Designing a nanobody against a YraN family protein

The target is a YraN family protein from Senegalimassilia, and the sequence used here may be just one domain of it.

Target sequence: MVGIDTQHEAEGIAARFLTRHGYEIIARRWRCPSGTADIIARDSEELVFAGVAASRKAHPAARPVDSEKRARLESVAAAFTSRYDAECIPFRFDVVSVVIYDGSDRAMIRHHINALG

Starting nanobody sequence: EVQLVESGGGLVQAGDSLRLSCTASGRTSSTNTMAWFRQAPGKEREFVSVIIASLKLTDYADSVRGRFSISADSAKNTVYLQMNSLKPEDTAVYYCAVPPPDLGLQARYESDVAHWGQGTQVTVSS

In silico complex, binder last:
């Protein structure tokens, strides 16, 4: 696990990446009792709940999402859509992997669309 | 460059309503998220409300929730703040604000704002 400062840096990088690729950022670090959504965004049709996987390693591992983590993410999505009366808007779960290199202004970003589906 | 012009401020009595407007002009694709802040005398500028106009998603500071309502008219590039049941503690200069596009509903701090309006004074007498 990376530290909180690295995670928050990666979340900023991911949000700017999504913005450059035409997504609207709806919320960041959105919390509810079930957990936290790192980034909530919209493409032209769907809400996108994007988890940010931060790493400082050269080969970031894709992390499998077990059934418990998926259930928590689904609960977070339900809480968000209920809070903002957005239950009629379709949504999906994505992962944005961010590798941050020490001593560099560069990051490697991979966007895994529909990573839970 | 985005230019923000607020209007609608004034002097009212406690319990009254007031509607503020903010019209954005200039290069404006960044105006989908718009916010209101306020600064009471001797205090720091504080968050009041935010809207994401394309989804009509709104949020509010706890001190105004249930009394204030934010809305947008995208055809006019205008955001509104309907302020009901005004209290003397609502007395402040109200600022329209455009945060950077990567913050969404979490654009809650003065340091998050990319563009400010010049402000409109609201004074609520007891």
């Amino acid at each position: 696990m990376v530290g909180i400062d690295t995670q928050h840096e990666a979340e900023g990088i991911a949000a700017r990446f999504l913005t450059r690729h035409g997504y609207e950022i709806i919320a960041r670090r959105w919390r509810c009792p079930s957990g936290t959504a790192d980034i909530i965004a919209r493409d032209s049709e769907e809400l996108v709940f994007a988890g940010v996987a931060a790493s400082r390693k050269a080969h970031p591992a894709a992390r499998p999402v077990d059934s418990e983590k998926r259930a928590r993410l689904e609960s977070v999505a339900a809480a968000f859509t209920s809070r903002y009366d957005a239950e009629c808007i379709p949504f999906r779960f994505d992962v944005v992997s961010v590798v941050i290199y020490d001593g560099s202004d560069r990051a490697m970003i991979r966007h895994h669309i529909n990573a839970l589906g | 460059e985005v230019q923000l012009v607020e209007s609608g401020g004034g002097l009212v009595q406690a319990g009254d309503s007031l509607r503020l407007s903010c019209t954005a002009s200039g290069r404006t694709s960044s105006t989908n998220t718009m916010a209101w802040f306020r600064q009471a005398p001797g205090k720091e500028r504080e968050f009041v409300s935010v809207i994401i106009a394309s989804l009509k998603l709104t949020d509010y500071a706890d001190s105004v929730r249930g009394r204030f309502s934010i809305s947008a008219d995208s055809a006019k590039n205008t955001v509104y703040l309907q302020m009901n049941s005004l209290k003397p503690e609502d007395t402040a200069v109200y600022y329209c604000a455009v945060p950077p596009p990567d913050l969404g509903l979490q654009a809650r701090y003065e340091s998050d704002v990319a563009h400010w309006g010049q402000g409109t004074q609201v004074t609520v007498s007891s």

The site spans target strands carrying E24 to R28, R42, E46 and L47, a helix bearing F80, R83 and Y84, and loop residues S44, E45, A86 and I89. Residues are numbered sequentially along each chain, without an antibody numbering scheme. Every structure and every statement about binding here comes from computation rather than measurement. Each variant is built from and compared with the parent sequence, meaning the best design up to that point.

What happens with L57->Y/L103->D, in the binder's CDR2 and CDR3 loops? Predicted binding is about the same, and the parent sequence stays. L57 lies against target F80 and Y84, whereas tyrosine hydrogen-bonds to target R83 and touches Y84 and D85. Position 103 only grazes the target either way. The pose shifts, and binder N32 and S54 lose their hydrogen bonds to target E24, so gains and losses may cancel.

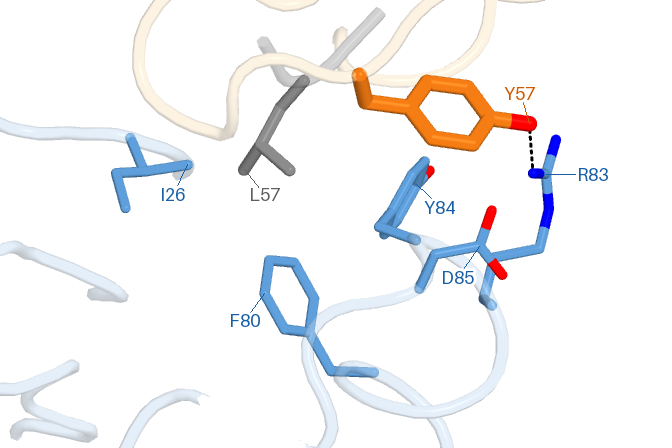
L57->Y is shown with target I26, F80, R83, Y84 and D85, with the old side chain gray, the new one orange and target residues blue. The close-ups each come from a single predicted structure, whose polar contacts are dashed; the text goes by what most predictions agree on, which may be fewer bonds.

How does L57->R fare? This variant is predicted to bind far more weakly and is dropped. It cannot be placed reliably on the target, so its contacts are unknown. Leucine offers a greasy surface to the rings of target F80 and Y84, and a long, positively charged side chain plausibly suits that patch poorly.

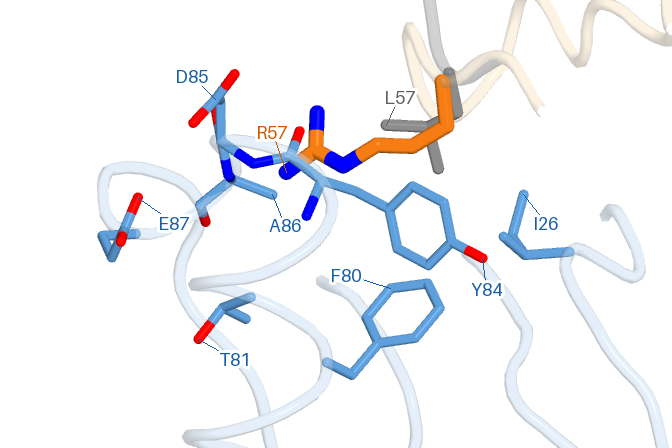
L57->R is shown with the variant laid onto the earlier pose, beside target I26, F80, T81, Y84, D85, A86 and E87.

And L57->I? It is predicted to bind more tightly and becomes the parent sequence. Isoleucine meets the same target residues as leucine, F80 and Y84, so the contacts do not explain the gain. It has the same size but branches nearer the backbone, which may give a better fit.

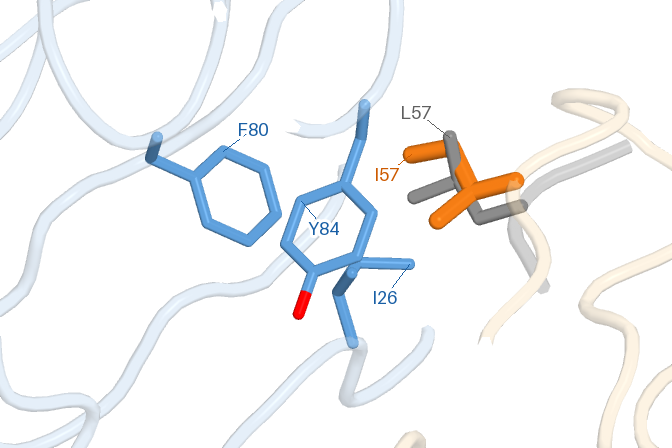
L57->I is shown with target I26, F80 and Y84.

What comes of A53->I/S54->V, both in CDR2? The pair is predicted to bind far more tightly, and both swaps are carried forward. Position 53 has no lasting target contact before or after. S54 hydrogen-bonds to target E24 and, through the backbone, to R42, while valine rests against R42, whose long stem can accommodate a nonpolar neighbor.

Nearby contacts rearrange too. Binder T33 gains a hydrogen bond to target E24, and binder L55 moves from target I26 to E45 and L47. Binder I57 leaves target F80, and binder P101 leaves target T19. The gain may come from this reseating, but neither swap can be credited alone.

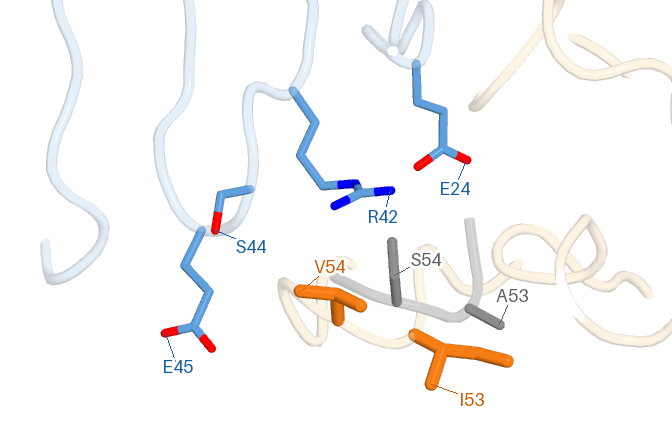
A53->I/S54->V is shown with target E24, R42, S44 and E45.

What does I52->F do in the same loop? It is predicted to bind far more weakly, so isoleucine stays. I52 sits against target I26, and the larger ring reaches E24 and R42 as well. However, binder T33 loses its hydrogen bond to E24, and binder I57 loses target L47 and A86. The added bulk seems to push its neighbors out of place.

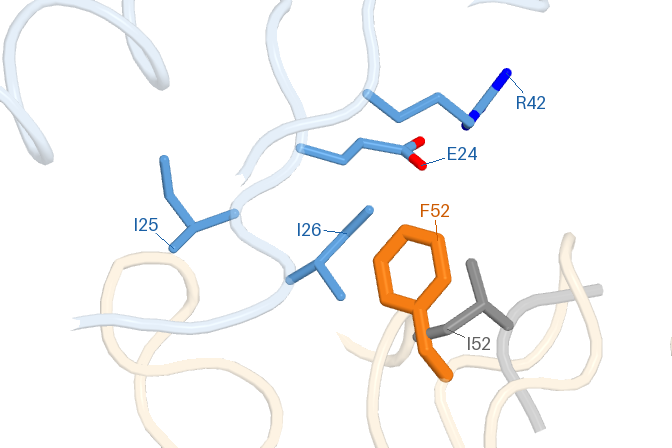
I52->F is shown with target E24, I25, I26 and R42.

How about I57->V? Predicted binding is far weaker, and the swap is discarded. In the parent sequence, I57 now nestles among target L47, Y84, A86 and I89. Valine, one carbon smaller, keeps only Y84. Some contacts form elsewhere, but binder T33, V54 and L55 lose target E24, R42 and E45, respectively. Filling this hydrophobic patch appears to help seat the surrounding loops.

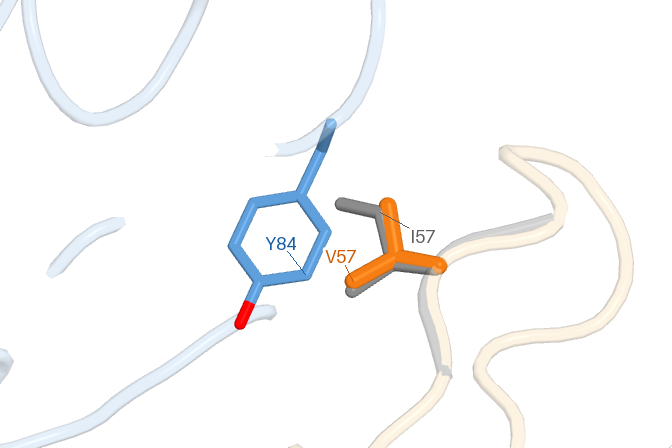
I57->V is shown near target Y84, with the old binder laid onto the new pose.

What is the effect of T33->R in CDR1? The variant is predicted to bind about as well as the parent sequence, which is retained. Threonine's hydrogen bond to target E24 becomes a salt bridge, and binder D59 gains a hydrogen bond to target Y84. Opposite charges attract, but the cost of shedding water and ordering a flexible arginine may offset that.

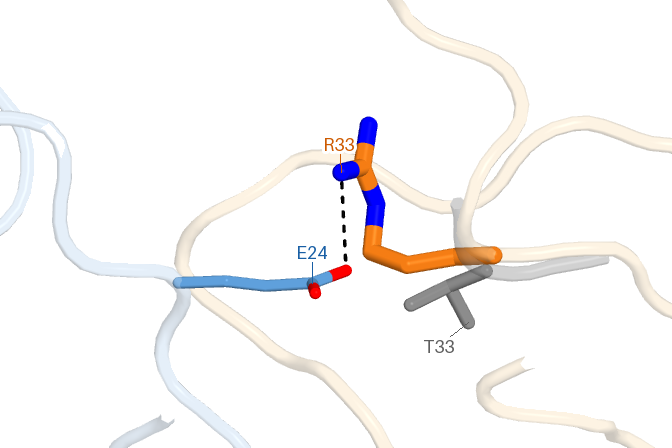
T33->R is shown with target E24.

How does the CDR3 pair G104->A/Q106->Y perform? It is predicted to bind far more weakly, and neither swap is kept. G104 makes a hydrogen bond between its backbone and that of target I25, which alanine gives up while touching I26. Q106 lies along target A27 and R28 and bonds to the R28 backbone. Tyrosine keeps these contacts and extends to R29 and W30, while binder I57 loses target L47. Glycine's flexibility may be needed for the backbone pairing, though the two swaps cannot be separated here.

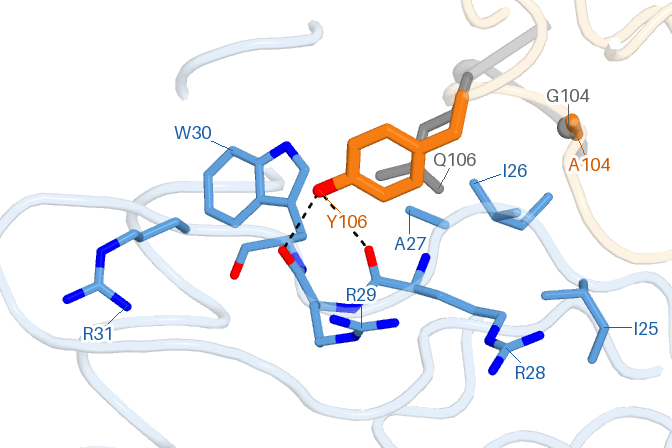
G104->A/Q106->Y is shown with target I25, I26, A27, R28, R29, W30 and R31.

Where does L105->I, also in CDR3, lead? Predicted binding is essentially unchanged, so leucine remains. Both residues pair their backbone with that of target I26 and lean against I26 and Y84, although only leucine reaches F80. That contact appears dispensable when the others hold.

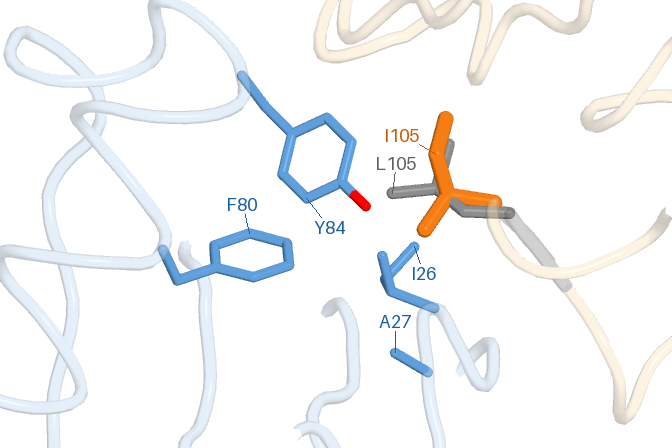
L105->I is shown with target I26, A27, F80 and Y84.

What about D59->G, at the end of CDR2? This variant is predicted to bind more weakly and is set aside. D59 forms a salt bridge with target R83 and touches Y84, whereas glycine has no side chain and makes no stable contact. The charge pair probably contributes, although lost packing or a looser backbone could also matter.

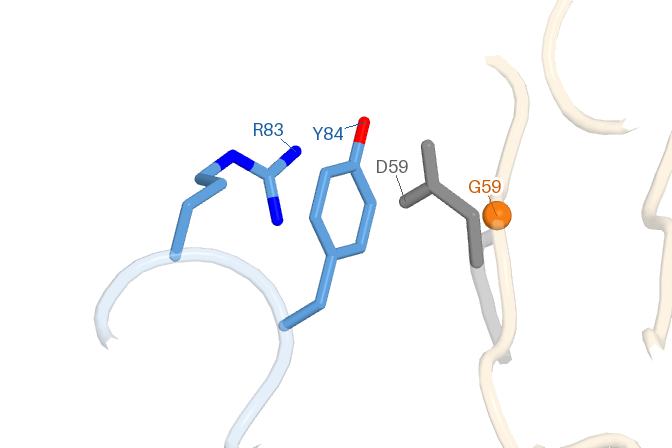
D59->G is shown with target R83 and Y84.

What follows from N32->R/I57->Y, in CDR1 and CDR2? Together they are predicted to bind far more weakly, and the parent sequence stands. Arginine turns the hydrogen bond between N32 and target E24 into a salt bridge. Tyrosine touches target I26 and Y84 but abandons L47, A86 and I89, and binder T33, V54 and L55 lose the same partners as with I57->V.

That resemblance points to position 57, without isolating it. Tyrosine is tolerated in the first variant, but that has a different parent sequence and pose, so its fit may depend on how the loop sits.

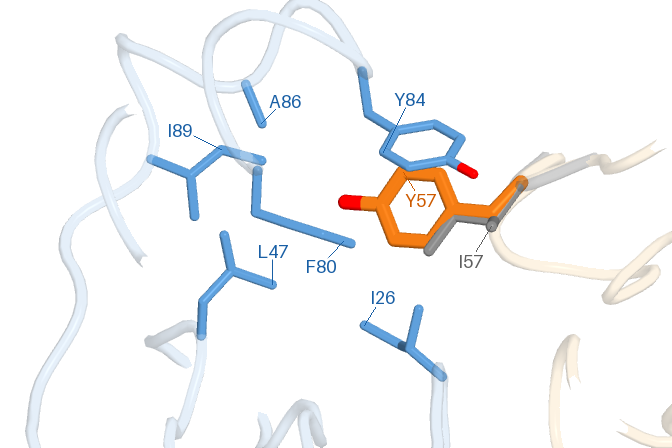
I57->Y is shown with target I26, L47, F80, Y84, A86 and I89, with the old binder laid onto the new pose.

How does V54->I turn out? It is predicted to bind about equally well, and valine is kept. Both side chains rest against target R42. The extra carbon finds no new partner, suggesting that there is room here but little to gain by filling it.

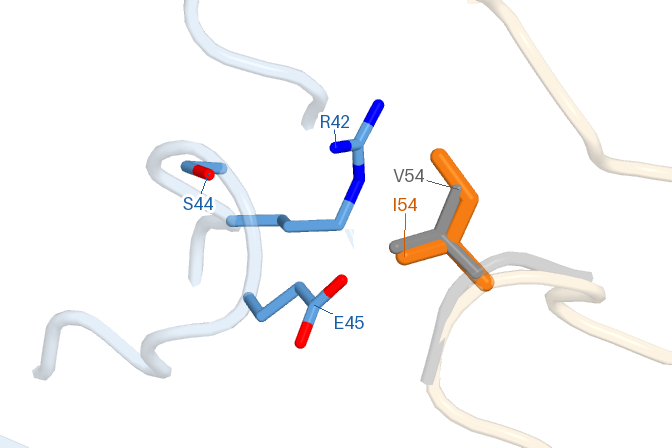
V54->I is shown with target R42, S44 and E45.

And V54->T? Predicted binding hardly moves, leaving the parent sequence in place. Threonine has valine's shape with a hydroxyl replacing a methyl, and it only brushes target R42 and S44. Close nonpolar contact with R42 therefore seems optional. Valine, isoleucine and threonine all branch next to the backbone, which may matter more.

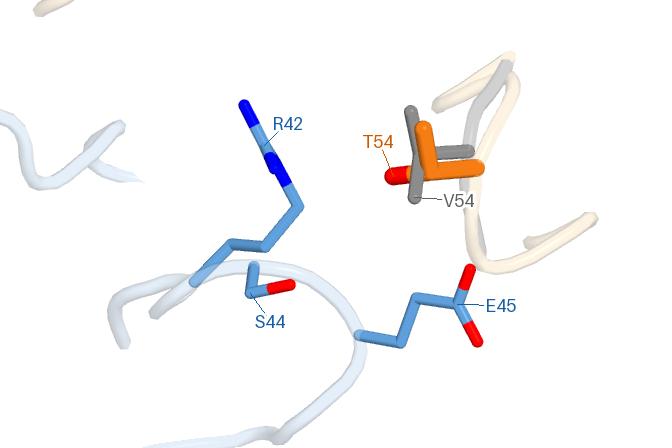
V54->T is shown with target R42, S44 and E45.

What does P101->G bring to CDR3? The prediction shows no real change in binding, so proline stays. The backbone of P101 hydrogen-bonds to that of target I25, while glycine makes only glancing contact with E24 and I25. Neither that bond nor proline's rigidity appears essential.

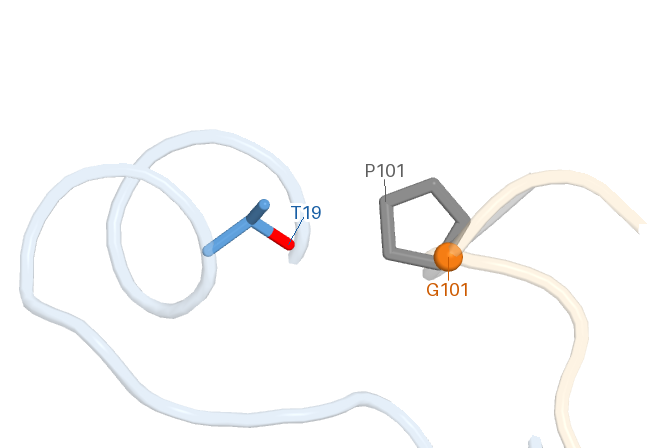
P101->G is shown with target T19.

How does Q106->F compare? It is predicted to bind more weakly and is not kept. Glutamine lies along target A27 and R28 and hydrogen-bonds to the R28 backbone. Phenylalanine has no polar side-chain group for such a bond and touches W30 instead. Losing the hold on this strand likely costs more than the aromatic contact returns.

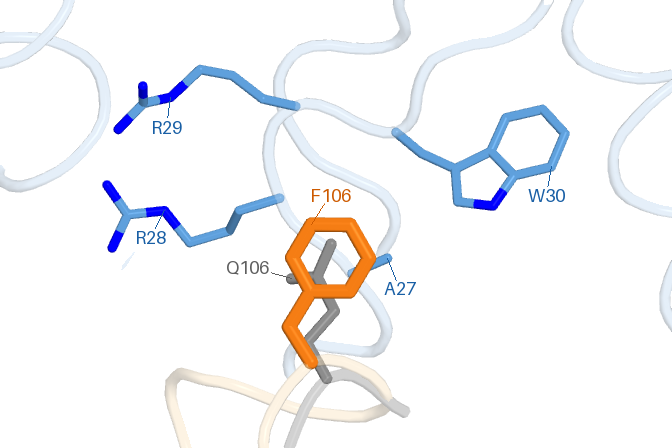
Q106->F is shown with target A27, R28, R29 and W30.

What happens with N32->K in CDR1? The variant is predicted to bind more tightly and becomes the parent sequence. Lysine stays against target E24 but loses asparagine's hydrogen bond and comes near the like-charged target R42. General attraction to E24 might help, but no salt bridge appears, and the contacts do not account for the gain.

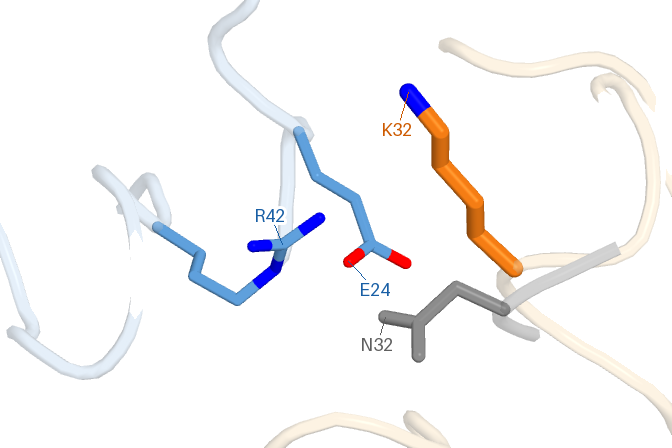
N32->K is shown with target E24 and R42.

The best design overall carries N32->K/A53->I/S54->V/L57->I. It is predicted to bind far more tightly than the starting nanobody, with a confidently modelled interface.

Final sequence: EVQLVESGGGLVQAGDSLRLSCTASGRTSSTKTMAWFRQAPGKEREFVSVIIIVLKITDYADSVRGRFSISADSAKNTVYLQMNSLKPEDTAVYYCAVPPPDLGLQARYESDVAHWGQGTQVTVSS

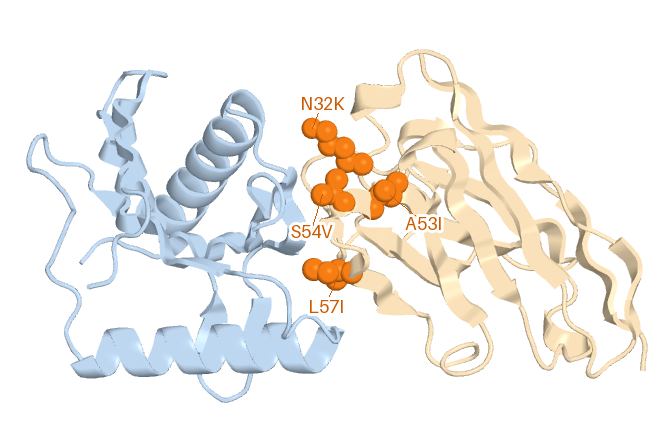
The final complex is shown with the target pale blue, the binder pale orange and side chains that differ from the start as orange spheres.

The predictions favor a binder that covers this target's hydrophobic surface with closely fitted aliphatic side chains. Binder I57 sits among target L47, Y84, A86 and I89, with L55 beside it against R42, E45, L47 and I89, and I52 against I26. Binder I53 is favored together with V54, where isoleucine or threonine also serves. In CDR3, leucine or isoleucine at 105 covers target I26 and Y84 and pairs with the I26 backbone.

Around this core, the predictions favor binder D59 opposite target R83, Q106 bonding to the target R28 backbone, and K32 with threonine or arginine at 33 facing target E24. They argue against arginine or valine at binder position 57, phenylalanine at 52 or 106, and glycine at 59, as well as the pairs G104->A/Q106->Y and N32->R/I57->Y. Extra contacts from a larger side chain offer no predicted benefit here when they displace those already in place.